The target is an antitoxin SocA-like Panacea domain-containing protein from Bacteroidota.

Target sequence: MQSGEIYTKNQIDKLGNALIYLCEKMQSVGEPVSKTHLLKLVFIIEEIAVKKYGIPFFDLRFDVWKLGPVSKDLFVELSEEPDLLAPYITRQVVNGNVYIQAKKEFSDDEFNDKEVELLEEISKRFLYCTANELINFTHRSDSIWYRTALKNDVLHLLEKGQMTTTNIEIPLHEIIEDDEEKLALYRNHKEFIAFSKSLKS

Starting binder sequence: SREERRIKYLKRRFANAKEVYELYTGESTFDEYFSLDDDANFTARPFNTPYAPLLDLLKRYMEMKVKYLDSEDNN

Predicted structure:
């Protein structure tokens, strides 16, 4: 727990099974699964879920980094021997590159139909993208990453390589700031999750 | 099927809400206030207890999950 964040069992099971799904889809077409692919796809799923439905998919914190949005805790889990995600994925090092493999079959127990459809849509859309193409997608001018980097006056520094990481959290609720109905769903969800996490600490 | 997944999902969300209640209160009285039938129809009964704020949160959580699954896609 690098950030001190508390994760519920359901949250971990959902994240783990989403990673299994992505790994299986990429592996089925002969594509190796890099740490960077998973980091970007996890954010892309989160951004789109909030935009379409108002409800976060994973409830992860994402920060503004040069190479796009990053969950620090997921970065650590995929960069070292997994701890919380150990039941779901394993690391392989091949020629100095780290690849991720699924350890068990996908379970949809923590997913509703909208979430399964989103996983299918995202995997199909990005299945053949390189890590750099995913990074470029997260850099698009209408992304919350871009807006957050601009608002915090770090976009230029990140583009020039003068800054590679930040502790600036991406405010996912701003994706839907003009949609009162989605904001209400978002806030209700976050309130329950925060309360549930406080009990497990 | 879609309906089977919906029912399974809502049953898991209901079990999660019940677990939260029991951990916080130490009570086994969740089912006095809330029910989810075999078709995942959620019912909330009136409550007047010291735990009313928590019960309201859990009611809103379940109602939000049902409403979310019943909503049309907006994009």

All structures and changes in binding described here are computed predictions, not measurements.

## Round 1: N16A/V20A

N16A/V20A shortens two side chains in the binder's first helix, and predicted affinity is higher. N16 rests against target F192, whereas A16 only grazes it and target N10. V20 covers a largely hydrophobic patch of target F192, F195, S196 and L199, of which A20 keeps F195. Binder K8 and R12 gain packing against target D109 and E110, respectively, which may help, but neither edit can be credited alone. The pair enters the running best.

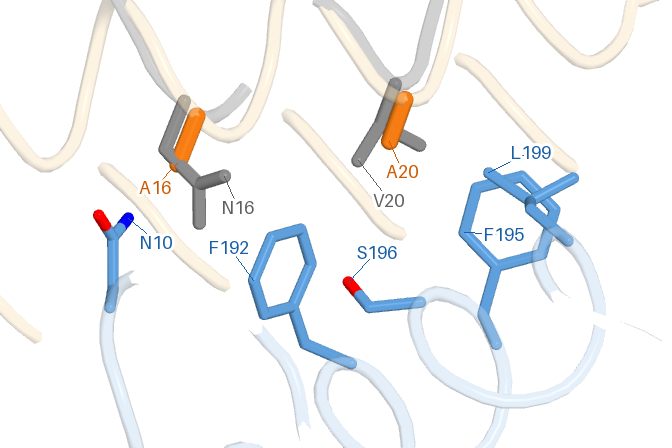
N16A/V20A near target F192, F195, S196 and L199, with old side chains in gray, new ones in orange and target residues in blue. The close-ups each come from a single predicted structure, whose polar contacts are dashed; only those that persist from model to model count as bonds in the text.

## Round 2: R12Y/E72D

R12Y/E72D alters the first helix and the binder's tail, and is predicted to diminish binding greatly. R12 forms a salt bridge with target E110 and a hydrogen bond to the backbone of target D109. Tyrosine trades these for a hydrogen bond to target N10, and binder K8 and Y9 also lose contacts with this acidic loop. Position 72 hardly meets the target in either form, so losing the arginine is the likelier cause. Both edits are dropped.

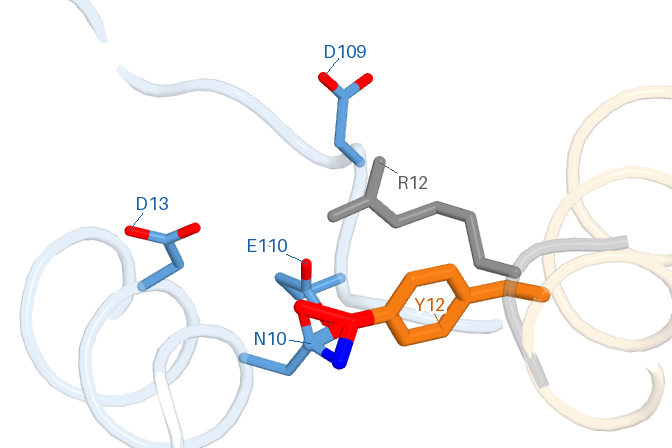
R12Y beside target N10, D13, D109 and E110.

## Round 3: Y68F

Y68F, in the second helix, leaves predicted affinity about the same. Either ring lies against target Y53, I55 and K114, suggesting that the hydroxyl adds little. The running best keeps Y68.

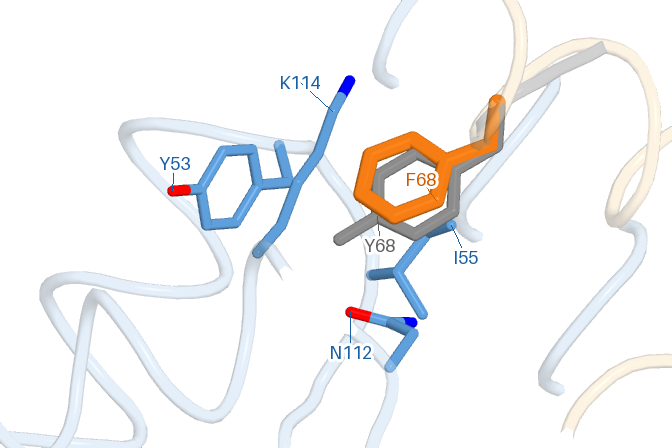
Y68F among target Y53, I55, N112 and K114.

## Round 4: L69V

For L69V, near the end of the second helix, the predicted effect is large and positive. Both side chains touch target N112, so the direct contact does not explain the gain. Elsewhere, binder Y68 now reaches N112, binder M64 gains packing against target I55, and binder R60 forms a hydrogen bond to target N188. The shorter valine may let the helix settle more closely. V69 is carried forward.

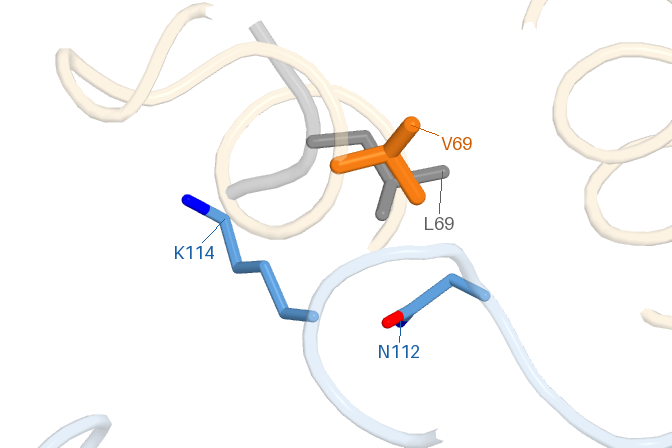
L69V next to target N112 and K114.

## Round 5: Y9H/A20V

With Y9H/A20V, both in the first helix, predicted affinity is much lower. Y9 spreads across target E110, F111 and N112, while the smaller histidine holds only N112, adding a hydrogen bond there. The links from binder K8 to target D108 and from binder R60 to target N188 also disappear. Valine widens contact with the hydrophobic patch, making Y9H the more plausible cause, though this round does not separate them. Neither is kept.

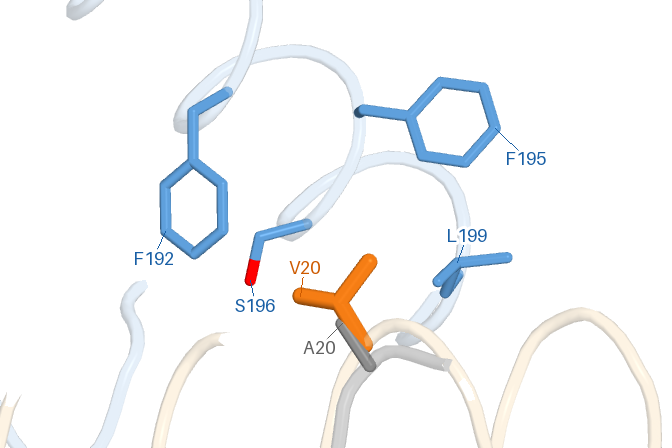
A20V facing target F192, F195, S196 and L199.

## Round 6: A20V

A20V alone has a neutral predicted effect. In the running best, A20 already touches target F192 and F195, and valine's added reach to S196 and L199 brings no clear benefit. This points to Y9H as the source of the previous loss. The running best retains A20.

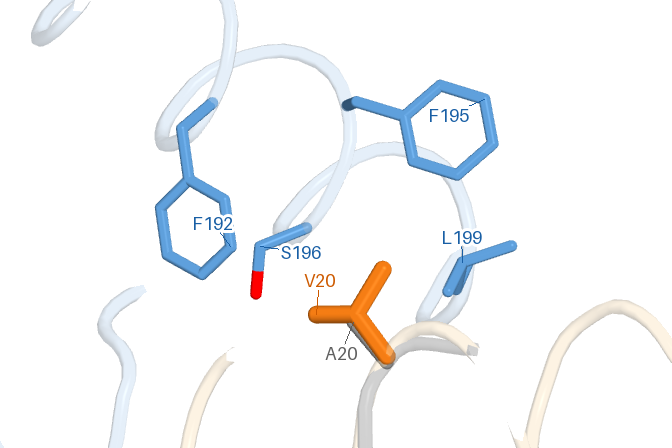
The single edit A20V against target F192, F195, S196 and L199.

## Round 7: K8N

K8N removes a charge from the first helix, and predicted affinity is essentially unchanged. Lysine forms salt bridges with target D108 and D109, while asparagine makes hydrogen bonds to the side chain and backbone of D109. One set of polar contacts apparently substitutes for the other. K8 stays.

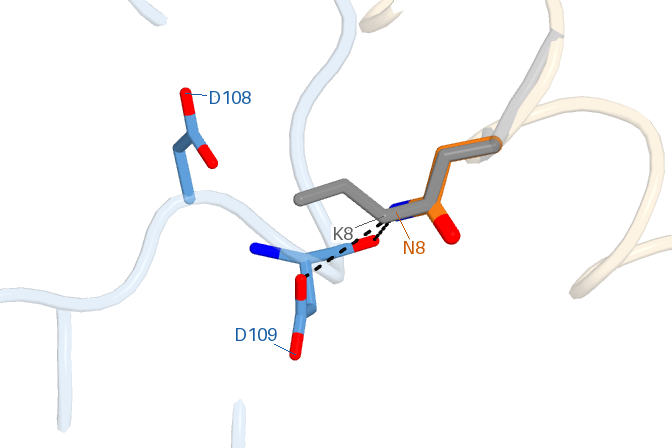
K8N alongside target D108 and D109.

## Round 8: R12E

R12E reverses a charge in the first helix and is predicted to diminish binding sharply. The arginine's contacts with target D109 and E110 vanish, and glutamate places a negative charge close to E110. As in round 2, binder K8 and Y9 lose contacts too. Repulsion probably contributes, but the two rounds together suggest that R12 anchors its neighbors on the acidic loop. The edit is discarded.

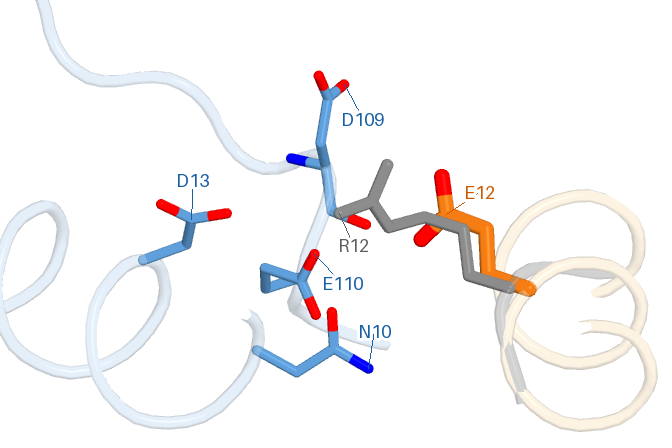
R12E near target N10, D13, D109 and E110.

## Round 9: N75K

N75K changes the binder's last residue, with no appreciable effect on predicted binding. Neither side chain makes a lasting contact with the target, so the added charge seems to have no partner. N75 remains.

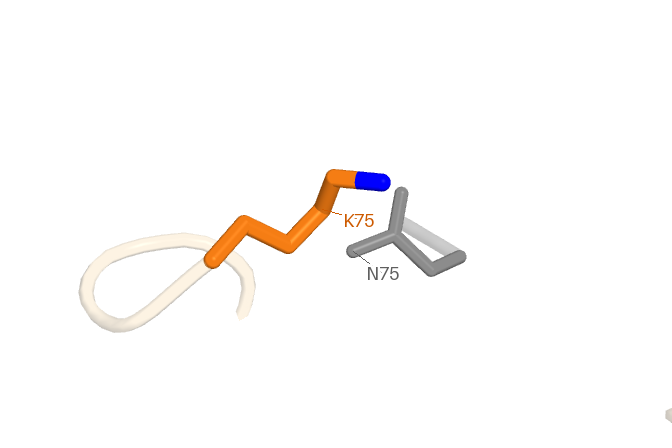
N75K, with the old binder laid onto the new pose and no target residue near enough to draw.

## Round 10: A20L/Y68W

A20L/Y68W enlarges a side chain in each helix, and the predicted effect is negative. Leucine extends to target S196 and L199, as valine does. Tryptophan keeps the packing partners of Y68 but loses the hydrogen bond that tyrosine now makes to target E115. Binder K65 also loses its hydrogen bond to target H189, and binder R12 its packing against target E110. Bulk at either site could disturb the fit, and both edits are set aside.

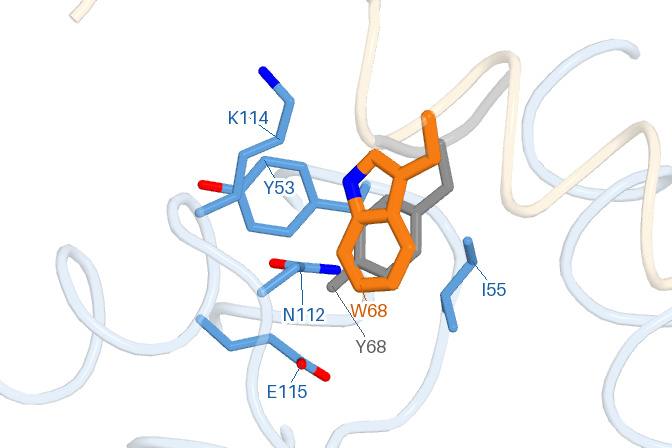
Y68W among target Y53, I55, N112, K114 and E115.

## Round 11: A20Y

A20Y puts an aromatic ring on the first helix, and predicted affinity is lower. Tyrosine touches target F192, F195, S196 and L199, just as the tolerated valine does, so the partners alone do not explain the loss. The ring may be too large to sit comfortably on this patch. It is not kept.

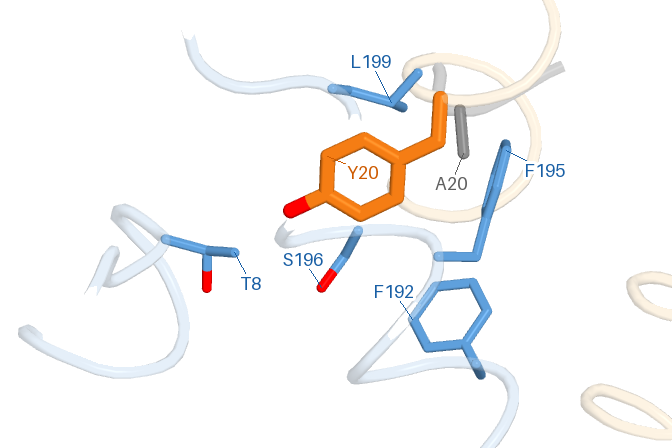
A20Y with target T8, F192, F195, S196 and L199.

## Round 12: R5M/R12A

R5M/R12A replaces two arginines in the first helix, with a strongly negative predicted effect. In the running best, R5 forms salt bridges with target D108 and D113, while R12 holds target D109 and E110. The variant cannot be placed reliably on the target, so its contacts are unknown. Loss of charge pairing is a reasonable explanation, although the share due to R5M is unresolved. Both arginines stay.

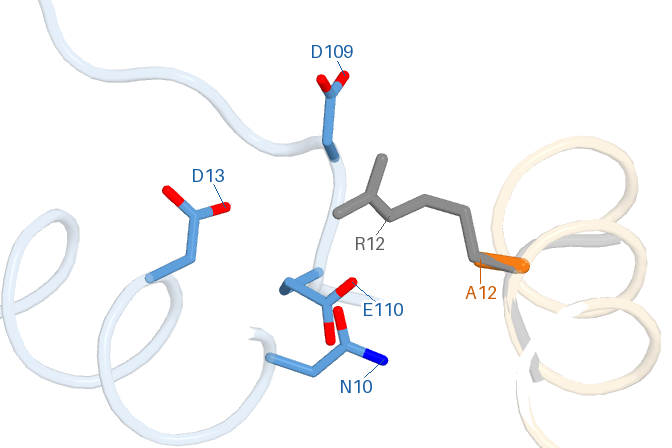
R12A near target D109 and E110, with the variant laid onto the earlier design's pose.

## Round 13: A20V/M64S

A20V/M64S, one edit in each helix, is predicted to boost binding. Valine again spans the hydrophobic patch. M64 lies against target I55, L185, N188 and H189, whereas the small, polar serine keeps L185 and forms a hydrogen bond to N188. Binder L57, R60 and K67 gain packing against target F195, N188 and L185, respectively, suggesting a closer fit between the helices. Since A20V alone is neutral in this background, M64S probably drives the gain, perhaps with help from valine. Both join the running best.

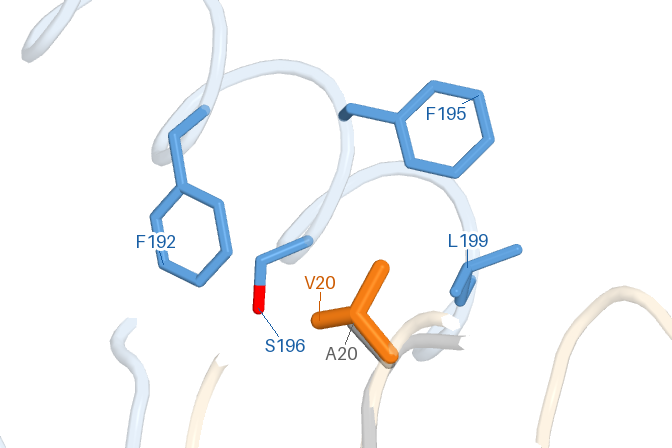
A20V over target F192, F195, S196 and L199.

## Round 14: A16F/Y24W

A16F/Y24W adds bulk to the first helix, and predicted affinity is lower. Where alanine scarcely meets the target, phenylalanine presses against its T8, F192 and S196. W24 touches target F195 and L199, as Y24 does. The contacts do not explain the loss or assign it to one edit. Neither is retained.

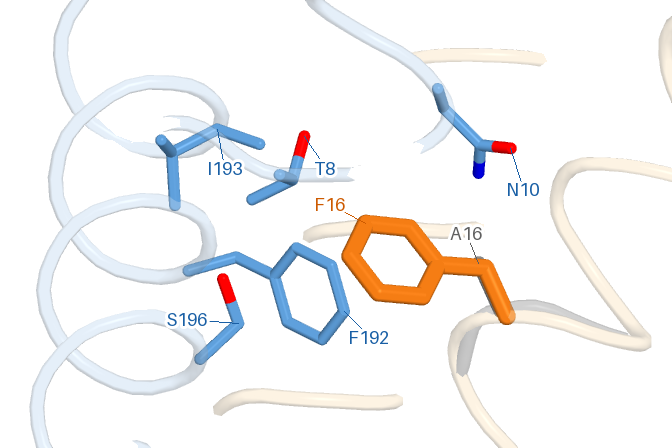
A16F near target T8, N10, F192, I193 and S196.

## Round 15: R60D

R60D, in the second helix, is predicted to diminish binding greatly. Arginine makes a salt bridge with target E191 and a hydrogen bond to target N188, while aspartate finds no stable partner. The binder shifts, its L57 leaves E191, and its K67 loses a salt bridge with target E181. A short, acidic side chain appears unable to hold this stretch in place. R60 stays.

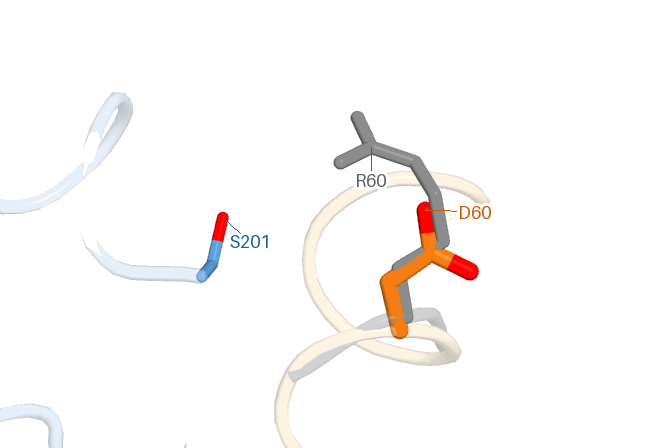
R60D with target S201, the old binder laid onto the new pose.

## Round 16: A16D/Y68F

With A16D/Y68F, one edit in each helix, predicted affinity is about the same. D16, like alanine, only brushes target F192. F68 keeps the ring's packing and trades the hydrogen bond to target E115 for a backbone hydrogen bond with target K114. Binder R12 gains a salt bridge with target D109 as binder K67 loses one with target E181, so the changes may balance. The running best is unchanged.

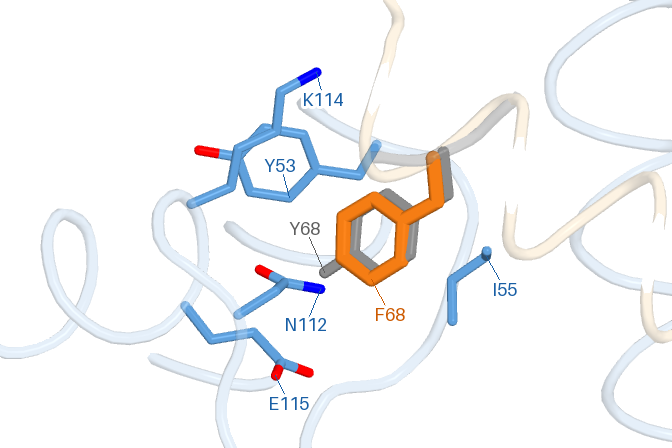
Y68F beside target Y53, I55, N112, K114 and E115.

## Round 17: R2T

The predicted effect of R2T, at the start of the first helix, is neutral. Threonine still touches target D113 but gives up the salt bridge, which may be dispensable because binder R5 also pairs with D113. R2 is kept.

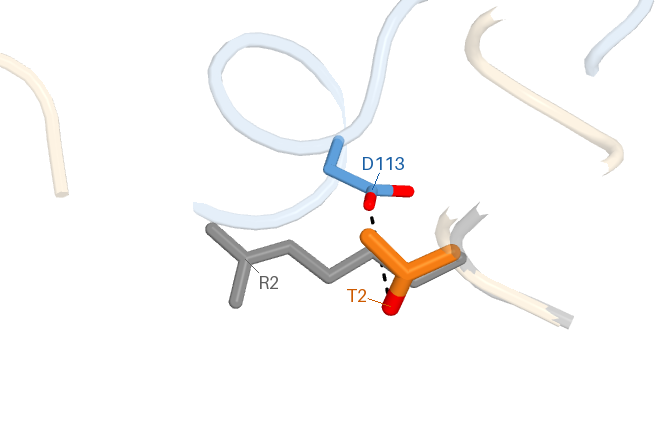
R2T next to target D113.

## What the predictions favor

The best design overall comes from round 13. It differs from the start by N16A/M64S/L69V, with position 20 back at valine, and its predicted affinity is much higher.

Final binder sequence: SREERRIKYLKRRFAAAKEVYELYTGESTFDEYFSLDDDANFTARPFNTPYAPLLDLLKRYMESKVKYVDSEDNN

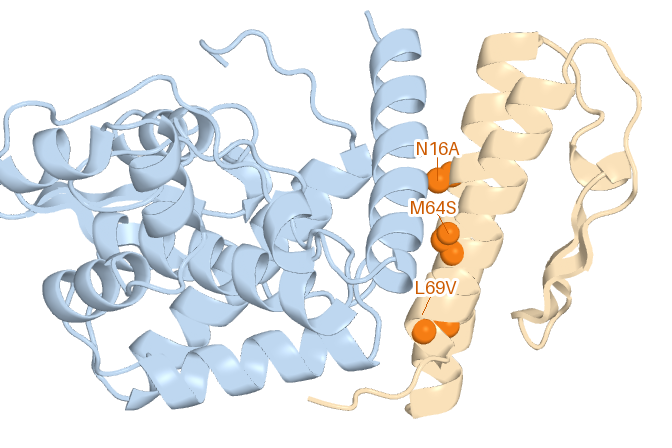
The whole final complex, with the target in pale blue, the binder in pale orange and side chains that differ from the start as orange spheres.

At the target's acidic loop, the predictions favor arginine at binder position 12 and probably tyrosine at 9. Binder R5 also pairs with acidic residues here but is never edited alone, while the charge at either position 2 or 8 can be spared.

Along the target helix bearing N188 and E191, they favor binder R60 and a small, hydrogen-bonding serine at 64. The hydrophobic patch around target F192 and F195 is covered by binder V20, Y24, L54, L57, L58 and Y61, and alanine and valine fare alike at 20. Near target N112, valine is preferred to leucine at binder position 69, with either tyrosine or phenylalanine at 68.

The predictions argue most strongly against replacing binder R12 or R60, for example with an acid facing the target's glutamates. They also disfavor tyrosine at 20 and the bulky pairs A20L/Y68W and A16F/Y24W, even though these reach more of the target.